The target is an HTH La-type RNA-binding domain-containing protein from Brassica, possibly a single domain of it.

Target sequence: MTVSDFSDIPHLRRLALVSDLSSRIVSQIEYYFSDENLVSDDYLKSLMDNQGWVDVFFIAEFRRIKALTDDIDLILRSMGSSTTVEVQVLRLRKRHGWERWILP

Starting nanobody, numbered sequentially along the chain: QVKLQESGGGLVQPGESLTLSCAVSVRDFSDFIFGWYRQAPGKQREMVASIGRRGRTYYLDSVKGRFTVSRDNTKNTVKLQMNSLKPEDTAIYYCNALDYVGGQNEDYWGQGTQVTVSS

Every structure and every effect on binding described here was predicted by computation, not measured.

## Variant 1

R56G+G103A gave far lower predicted affinity than the starting nanobody, which remained the reference. In CDR2, R56 had lain against target F57, F58 and E61, while the backbone of CDR3 G103 had hydrogen-bonded to target N37 and S40. The variant could not be placed reliably, so lost packing and a constrained loop were only possible explanations.

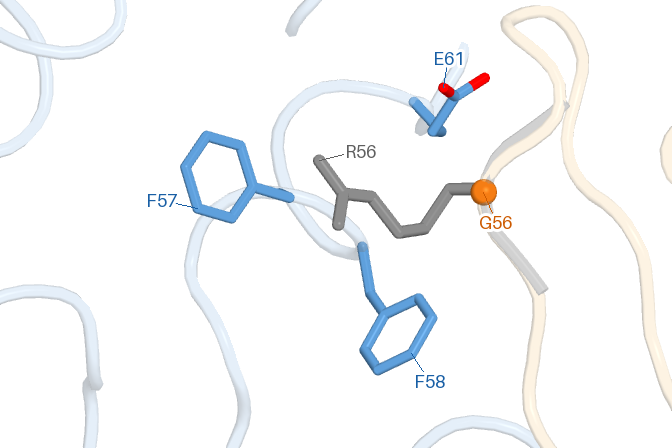
R56G is overlaid on the earlier pose near target F57, F58 and E61, with the old side chain gray, the new one orange and target residues blue. Throughout, dashed lines are the polar contacts of just the one model drawn; the text counts only contacts that most of the models share.

## Variant 2

With S50L+R53M+R54K, all in CDR2, predicted affinity was lower. L50 rested on target Y43 without serine's hydrogen bond, and K54 formed a salt bridge with target E61 in place of arginine's with D70. M53 and K54 also lacked the earlier backbone hydrogen bonds to E61. These polar losses probably outweighed the gains, and the reference stood.

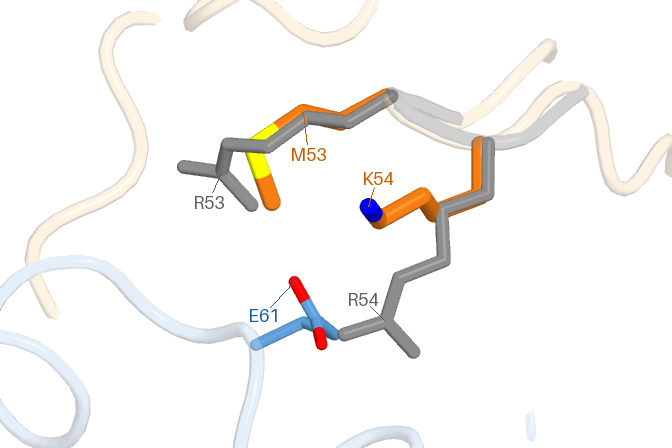
R54K and R53M are shown near target E61, with the old binder overlaid on the new pose.

## Variant 3

I33D+R54K lowered predicted affinity sharply and was dropped. In CDR1, I33 had packed against target Y43 and F62, an aromatic surface where burying a carboxylate would be costly. That was a plausible cause, although no dependable pose emerged and R54 had changed too.

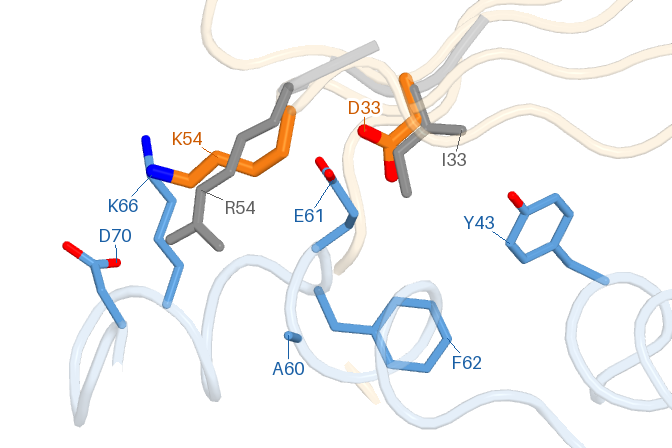
R54K and I33D are overlaid on the earlier pose near target Y43, E61, F62 and D70.

## Variant 4

Predicted affinity was much lower for I33V+T57K+Y100F, which was also discarded. Valine shortened the side chain facing target Y43 and F62, and phenylalanine removed the hydroxyl from CDR3 Y100, a hydrogen-bond partner of target D41. T57 had only grazed target F58. Without a trustworthy pose, the effects could not be separated.

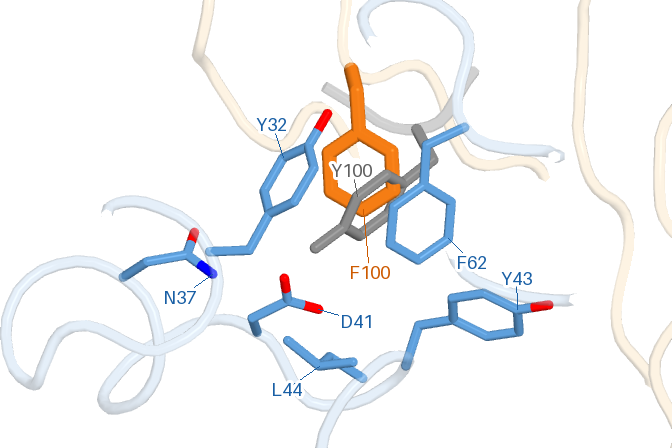
Y100F is shown among target Y32, D41, Y43 and F62.

## Variant 5

The CDR3 pair Y100H+V101L raised predicted affinity and became the reference. H100 gave up contact with target Y43, but still packed on Y32, D41 and F62, hydrogen-bonded to D41, and added a backbone-to-backbone bond with R63. L101 packed on target R63 rather than R64 and bonded to R64 through its backbone. The new backbone bonds may have seated the loop better.

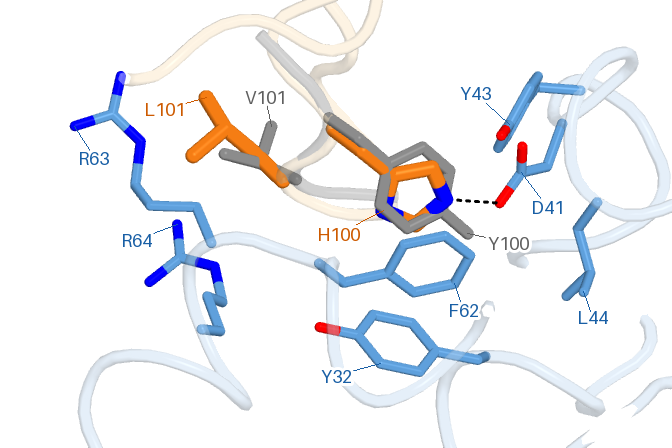
Y100H and V101L are shown near target Y32, D41, F62, R63 and R64.

## Variant 6

F32Y+T57Q also gave higher predicted affinity and was carried forward. Binder position 32 in CDR1 had no persistent target contact either way, and position 57 still only brushed target F58. Binder R53 traded one positive neighbor, target K66, for another, R63, against which it packed. The contacts offered no clear explanation for the gain.

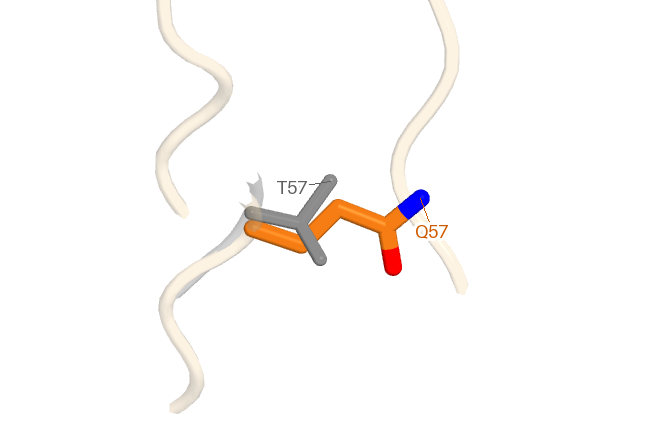
T57Q is shown with no target residue close enough to be drawn.

## Variant 7

Predicted affinity was essentially unchanged by S50A+G52T+G102D, so the reference stayed. A50 lost the hydrogen bond to target Y43 and touched target F58 instead, while T52 added packing on target F58 and E61. In CDR3, D102 formed a salt bridge with target R64 and a hydrogen bond to Q28. Gains and losses may have canceled.

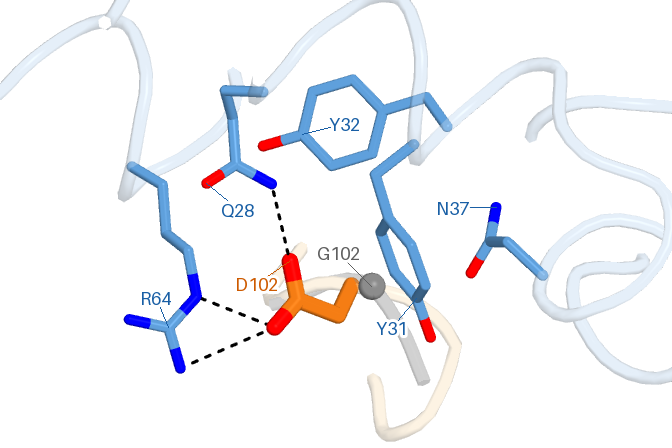
G102D is shown near target Q28, Y31 and R64.

## Variant 8

R56Y+Q57T+H100Y left predicted affinity about level and was not adopted. Y56 kept the packing on target F57 and F58 and hydrogen-bonded to D55, but lost contact with E61. Y100 regained target Y43 while giving up the backbone bond with R63, and position 57 stayed peripheral. Tyrosine appeared tolerable at both 56 and 100.

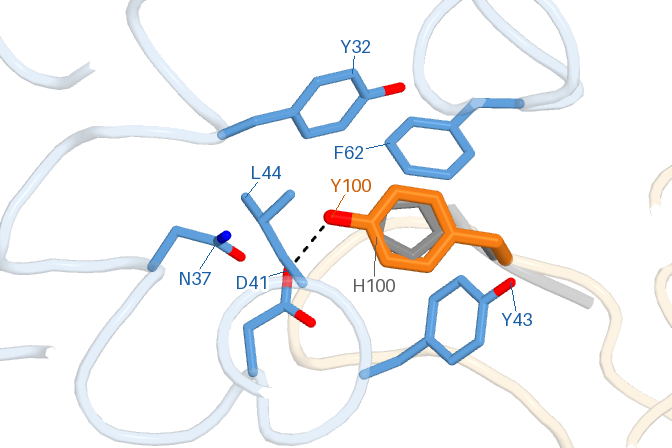
H100Y is shown among target Y32, D41, Y43 and F62.

## Variant 9

For I33V+Y58R+L101Y, predicted affinity was far lower, and the reference held. R58 in CDR2 reproduced tyrosine's contacts with target S46, L47 and F58, and Y101 lay against target R63 and R64. However, V33 no longer reached target F62, and binder S50 and framework M47 both lost target Y43. The loosened grip on these aromatics was the likeliest cause.

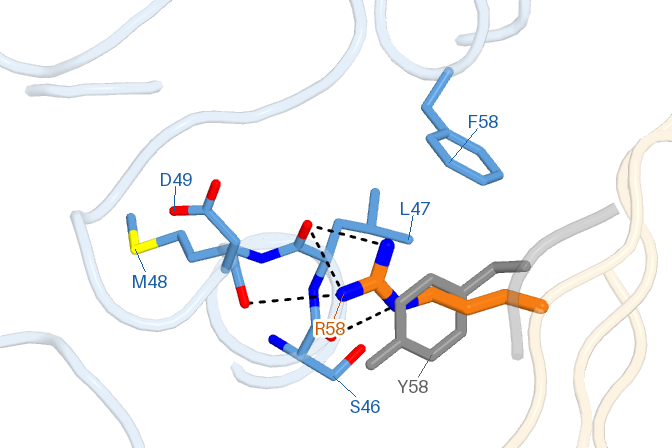
Y58R is shown near target S46, L47 and F58.

## Variant 10

S50V+G55K brought a large drop in predicted affinity and was set aside. V50 could not hydrogen-bond to target Y43 and scarcely met it, while K55, like glycine, only skimmed target E61. Binder I33 lost target F62, and binder Y58 lost target S46 and L47. A branched residue at 50, or the loss of a flexible glycine, may have displaced CDR2.

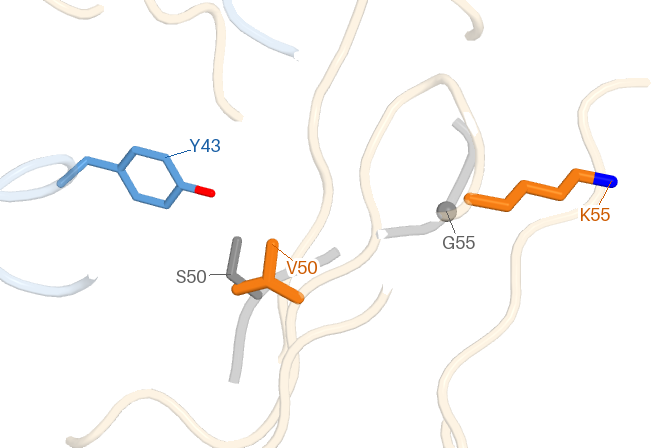
S50V and G55K are shown with target Y43.

## Variant 11

Predicted affinity was again much lower with S50R+G55M+L101I, leaving the reference in place. R50 packed on target Y43 without a hydrogen bond, M55 made no lasting contact, and I101 lost leucine's hold on target R63 and R64. Binder I33 came away from target F62, and M47 from target Y43 and S46, suggesting that bulk at 50 pushed the surfaces apart.

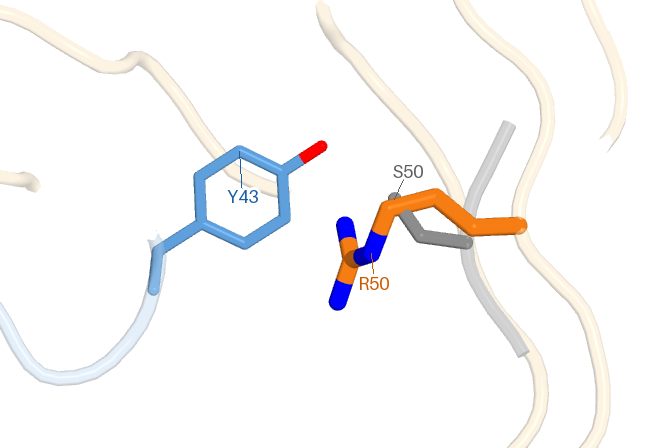
S50R is shown beside target Y43.

## Variant 12

I33V+S50P had far lower predicted affinity and was not kept. Both original residues had contacted target Y43. Valine offered less reach, and proline removed both a hydroxyl and a backbone NH, possibly distorting the strand. No reliable pose was available to check either idea.

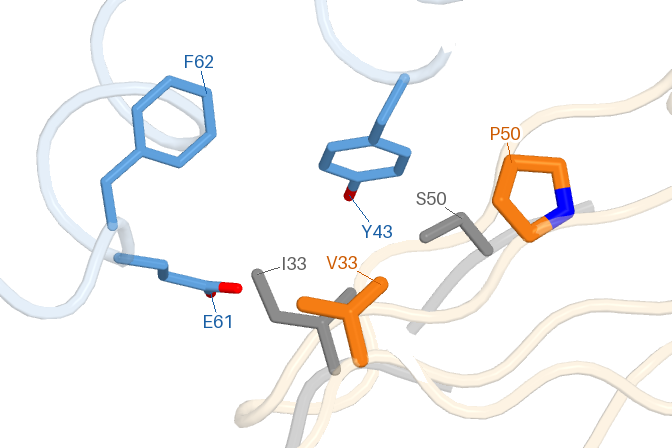
I33V and S50P are shown near target Y43, E61 and F62.

## Variant 13

S50Y+Y58T lowered predicted affinity, and the reference was retained. Y50 packed on target D42 and Y43 without serine's hydrogen bond, while T58 bonded to target S46 but no longer covered target L47 and F58. Binder Y37 picked up target D42, yet I33 lost target F62 and M47 lost target Y43 and S46. The new contacts apparently did not repay the lost packing.

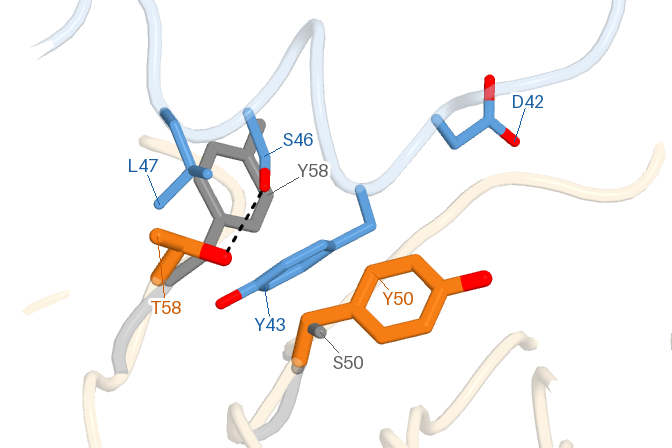
Y58T and S50Y are shown near target D42, Y43, S46 and L47, with the old binder overlaid on the new pose.

## Variant 14

Predicted affinity was higher with R54S+R56Y+Y58F, which became the reference. S54 hydrogen-bonded to target E61 through both backbone and side chain, giving up arginine's salt bridge with D70 but also its unfavorable proximity to K66. Binder Y56 packed on target F57 and F58, and binder F58 kept target L47 and F58 despite losing the bond to S46. Less charge repulsion with preserved aromatic packing may explain the gain, though no edit was isolated.

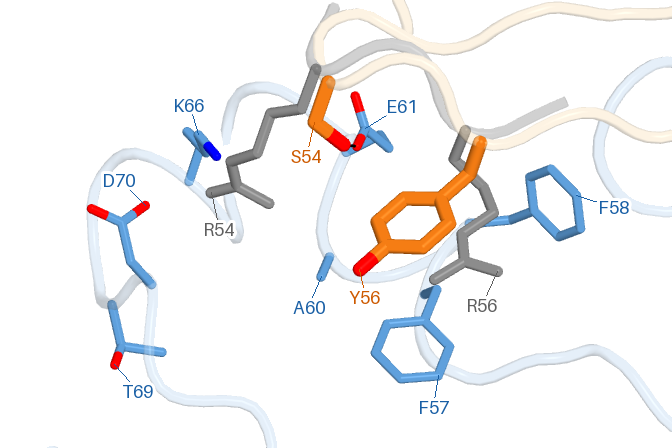
R54S and R56Y are shown near target F57, F58, E61, K66 and D70.

## Variant 15

S54A+Y56G+H100D produced a steep fall in predicted affinity and was discarded. It removed the hydroxyl that bonded to target E61 and the ring covering target F57 and F58, and it put an acid where histidine had bonded to target D41. Any of these could have hurt, but the pose was too uncertain to say which.

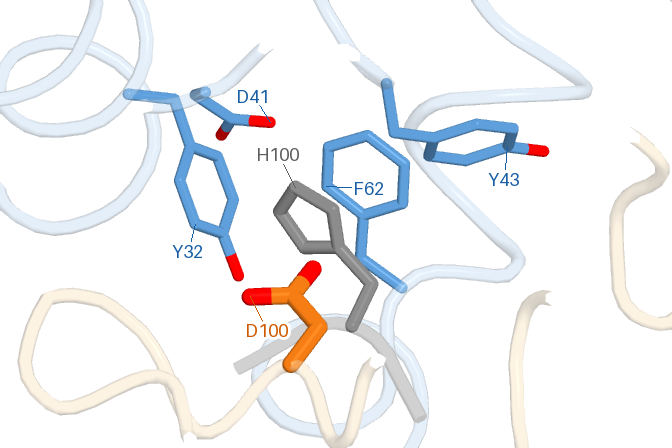
H100D is shown among target Y32, D41, Y43 and F62.

## Variant 16

R53G+Q104N made little difference to predicted affinity, so the reference stayed. G53 kept the backbone hydrogen bond to target E61, shedding both the packing on K66 and the like charge near R63. CDR3 position 104 had no stable contact in either form. The arginine side chain at 53 therefore seemed dispensable.

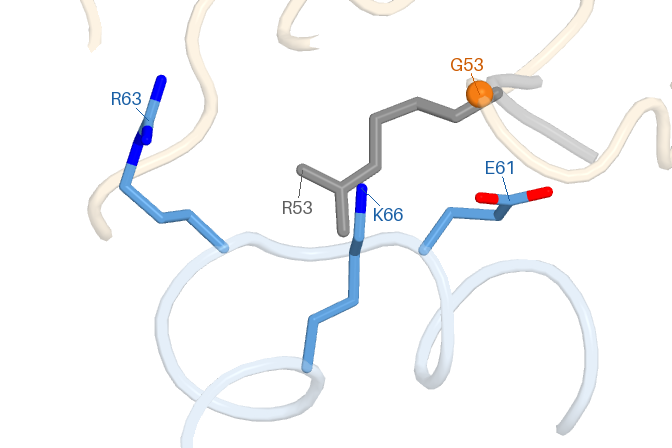
R53G is shown near target E61, R63 and K66.

## Variant 17

With F34M+R53S+Q57A, predicted affinity was higher, and the variant became the reference. S53 kept the backbone bond to target E61, hydrogen-bonded to K66 and removed a positive charge near R63. In CDR1, the S30 backbone also reached target K66 and D31 packed on R63, although D99 and H100 lost some contact with R63. A neutral polar residue plausibly suited this basic patch, but indirect effects of M34, which made no regular contact, or the peripheral A57 could not be excluded.

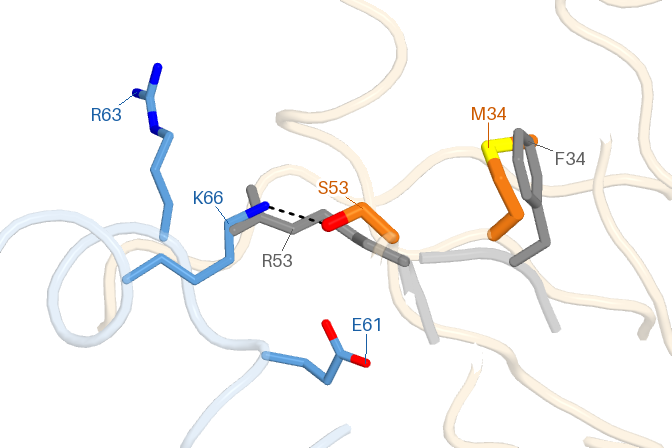
R53S and F34M are shown with target E61, R63 and K66.

## Variant 18

Predicted affinity was far lower for I33L+L98G, which was not adopted. L33 still packed on target Y43 and F62 and added E61, whereas G98 in CDR3 lost leucine's contact with Y43. The contacts pointed to the missing leucine, though a poorer fit at 33 remained possible.

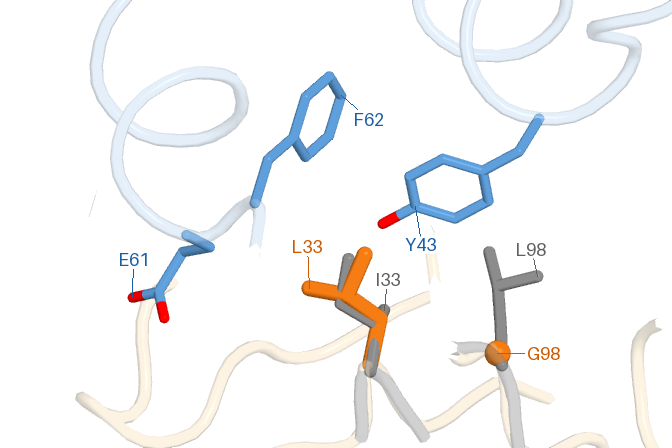
I33L and L98G are shown near target Y43, E61 and F62.

## Variant 19

G52H+G55A gave lower predicted affinity, and the reference held. H52 added a hydrogen bond to target Y43 and packing on target F58, E61 and F62. However, A55 lost glycine's backbone bond to E61, and binder S30 lost target K66. The additions may have cost CDR2 its preferred shape.

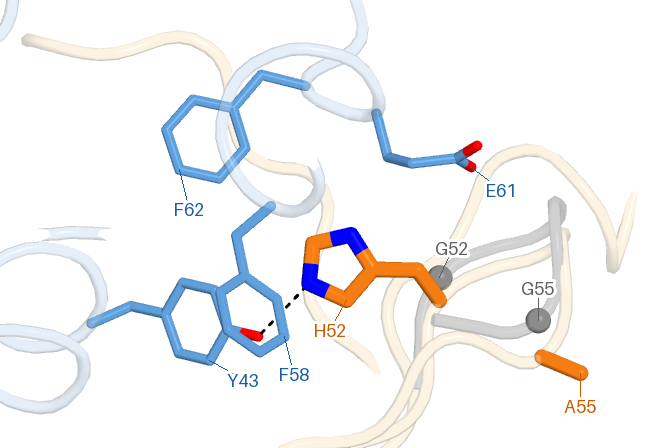
G52H and G55A are shown near target Y43, F58, E61 and F62.

## The final design and what the target favors

Variant 17 was the best overall, with a confidently modelled interface and far higher predicted affinity than the start. It carried F32Y+F34M+R53S+R54S+R56Y+T57A+Y58F+Y100H+V101L.

Final sequence: QVKLQESGGGLVQPGESLTLSCAVSVRDFSDYIMGWYRQAPGKQREMVASIGSSGYAFYLDSVKGRFTVSRDNTKNTVKLQMNSLKPEDTAIYYCNALDHLGGQNEDYWGQGTQVTVSS

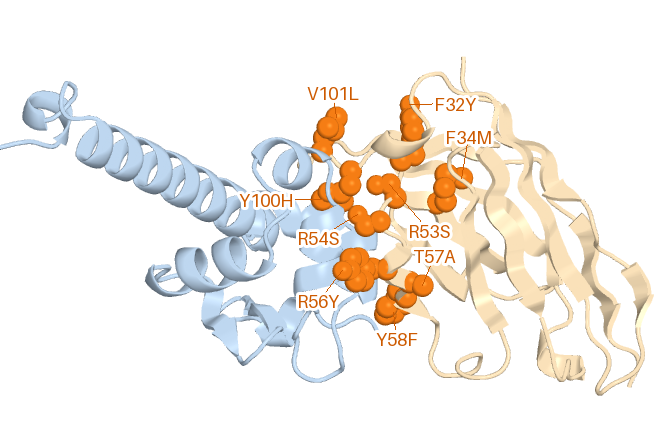
The final complex is shown with the target pale blue, the binder pale orange and side chains that differ from the start as orange spheres.

The predictions favored hydrophobic cover of helical Y43 and loop residue F62 on the target, supplied by binder I33, M47 and L98, with a small residue at 50. Serine there hydrogen-bonded to Y43, and alanine was tolerated alongside other edits. Target L47, F57 and F58 were best served by aromatic side chains at binder 56 and 58.

Around target E61 and K66, the predictions favored serines at binder 53 and 54 and glycine at 55, with the CDR2 backbone bonding to E61. Target D41 suited a hydrogen-bonding ring at binder 100, either histidine or tyrosine. Binder D31 and D99 paired with target R63, L101 lay against R64, and the G103 backbone bonded to target Y31, N37 and S40.

Predicted affinity was lower in every variant that replaced binder I33 or G55, put anything larger than serine at 50, or reduced 56 or 98 to glycine. These edits always came with others, so they are patterns to avoid rather than proven individual penalties.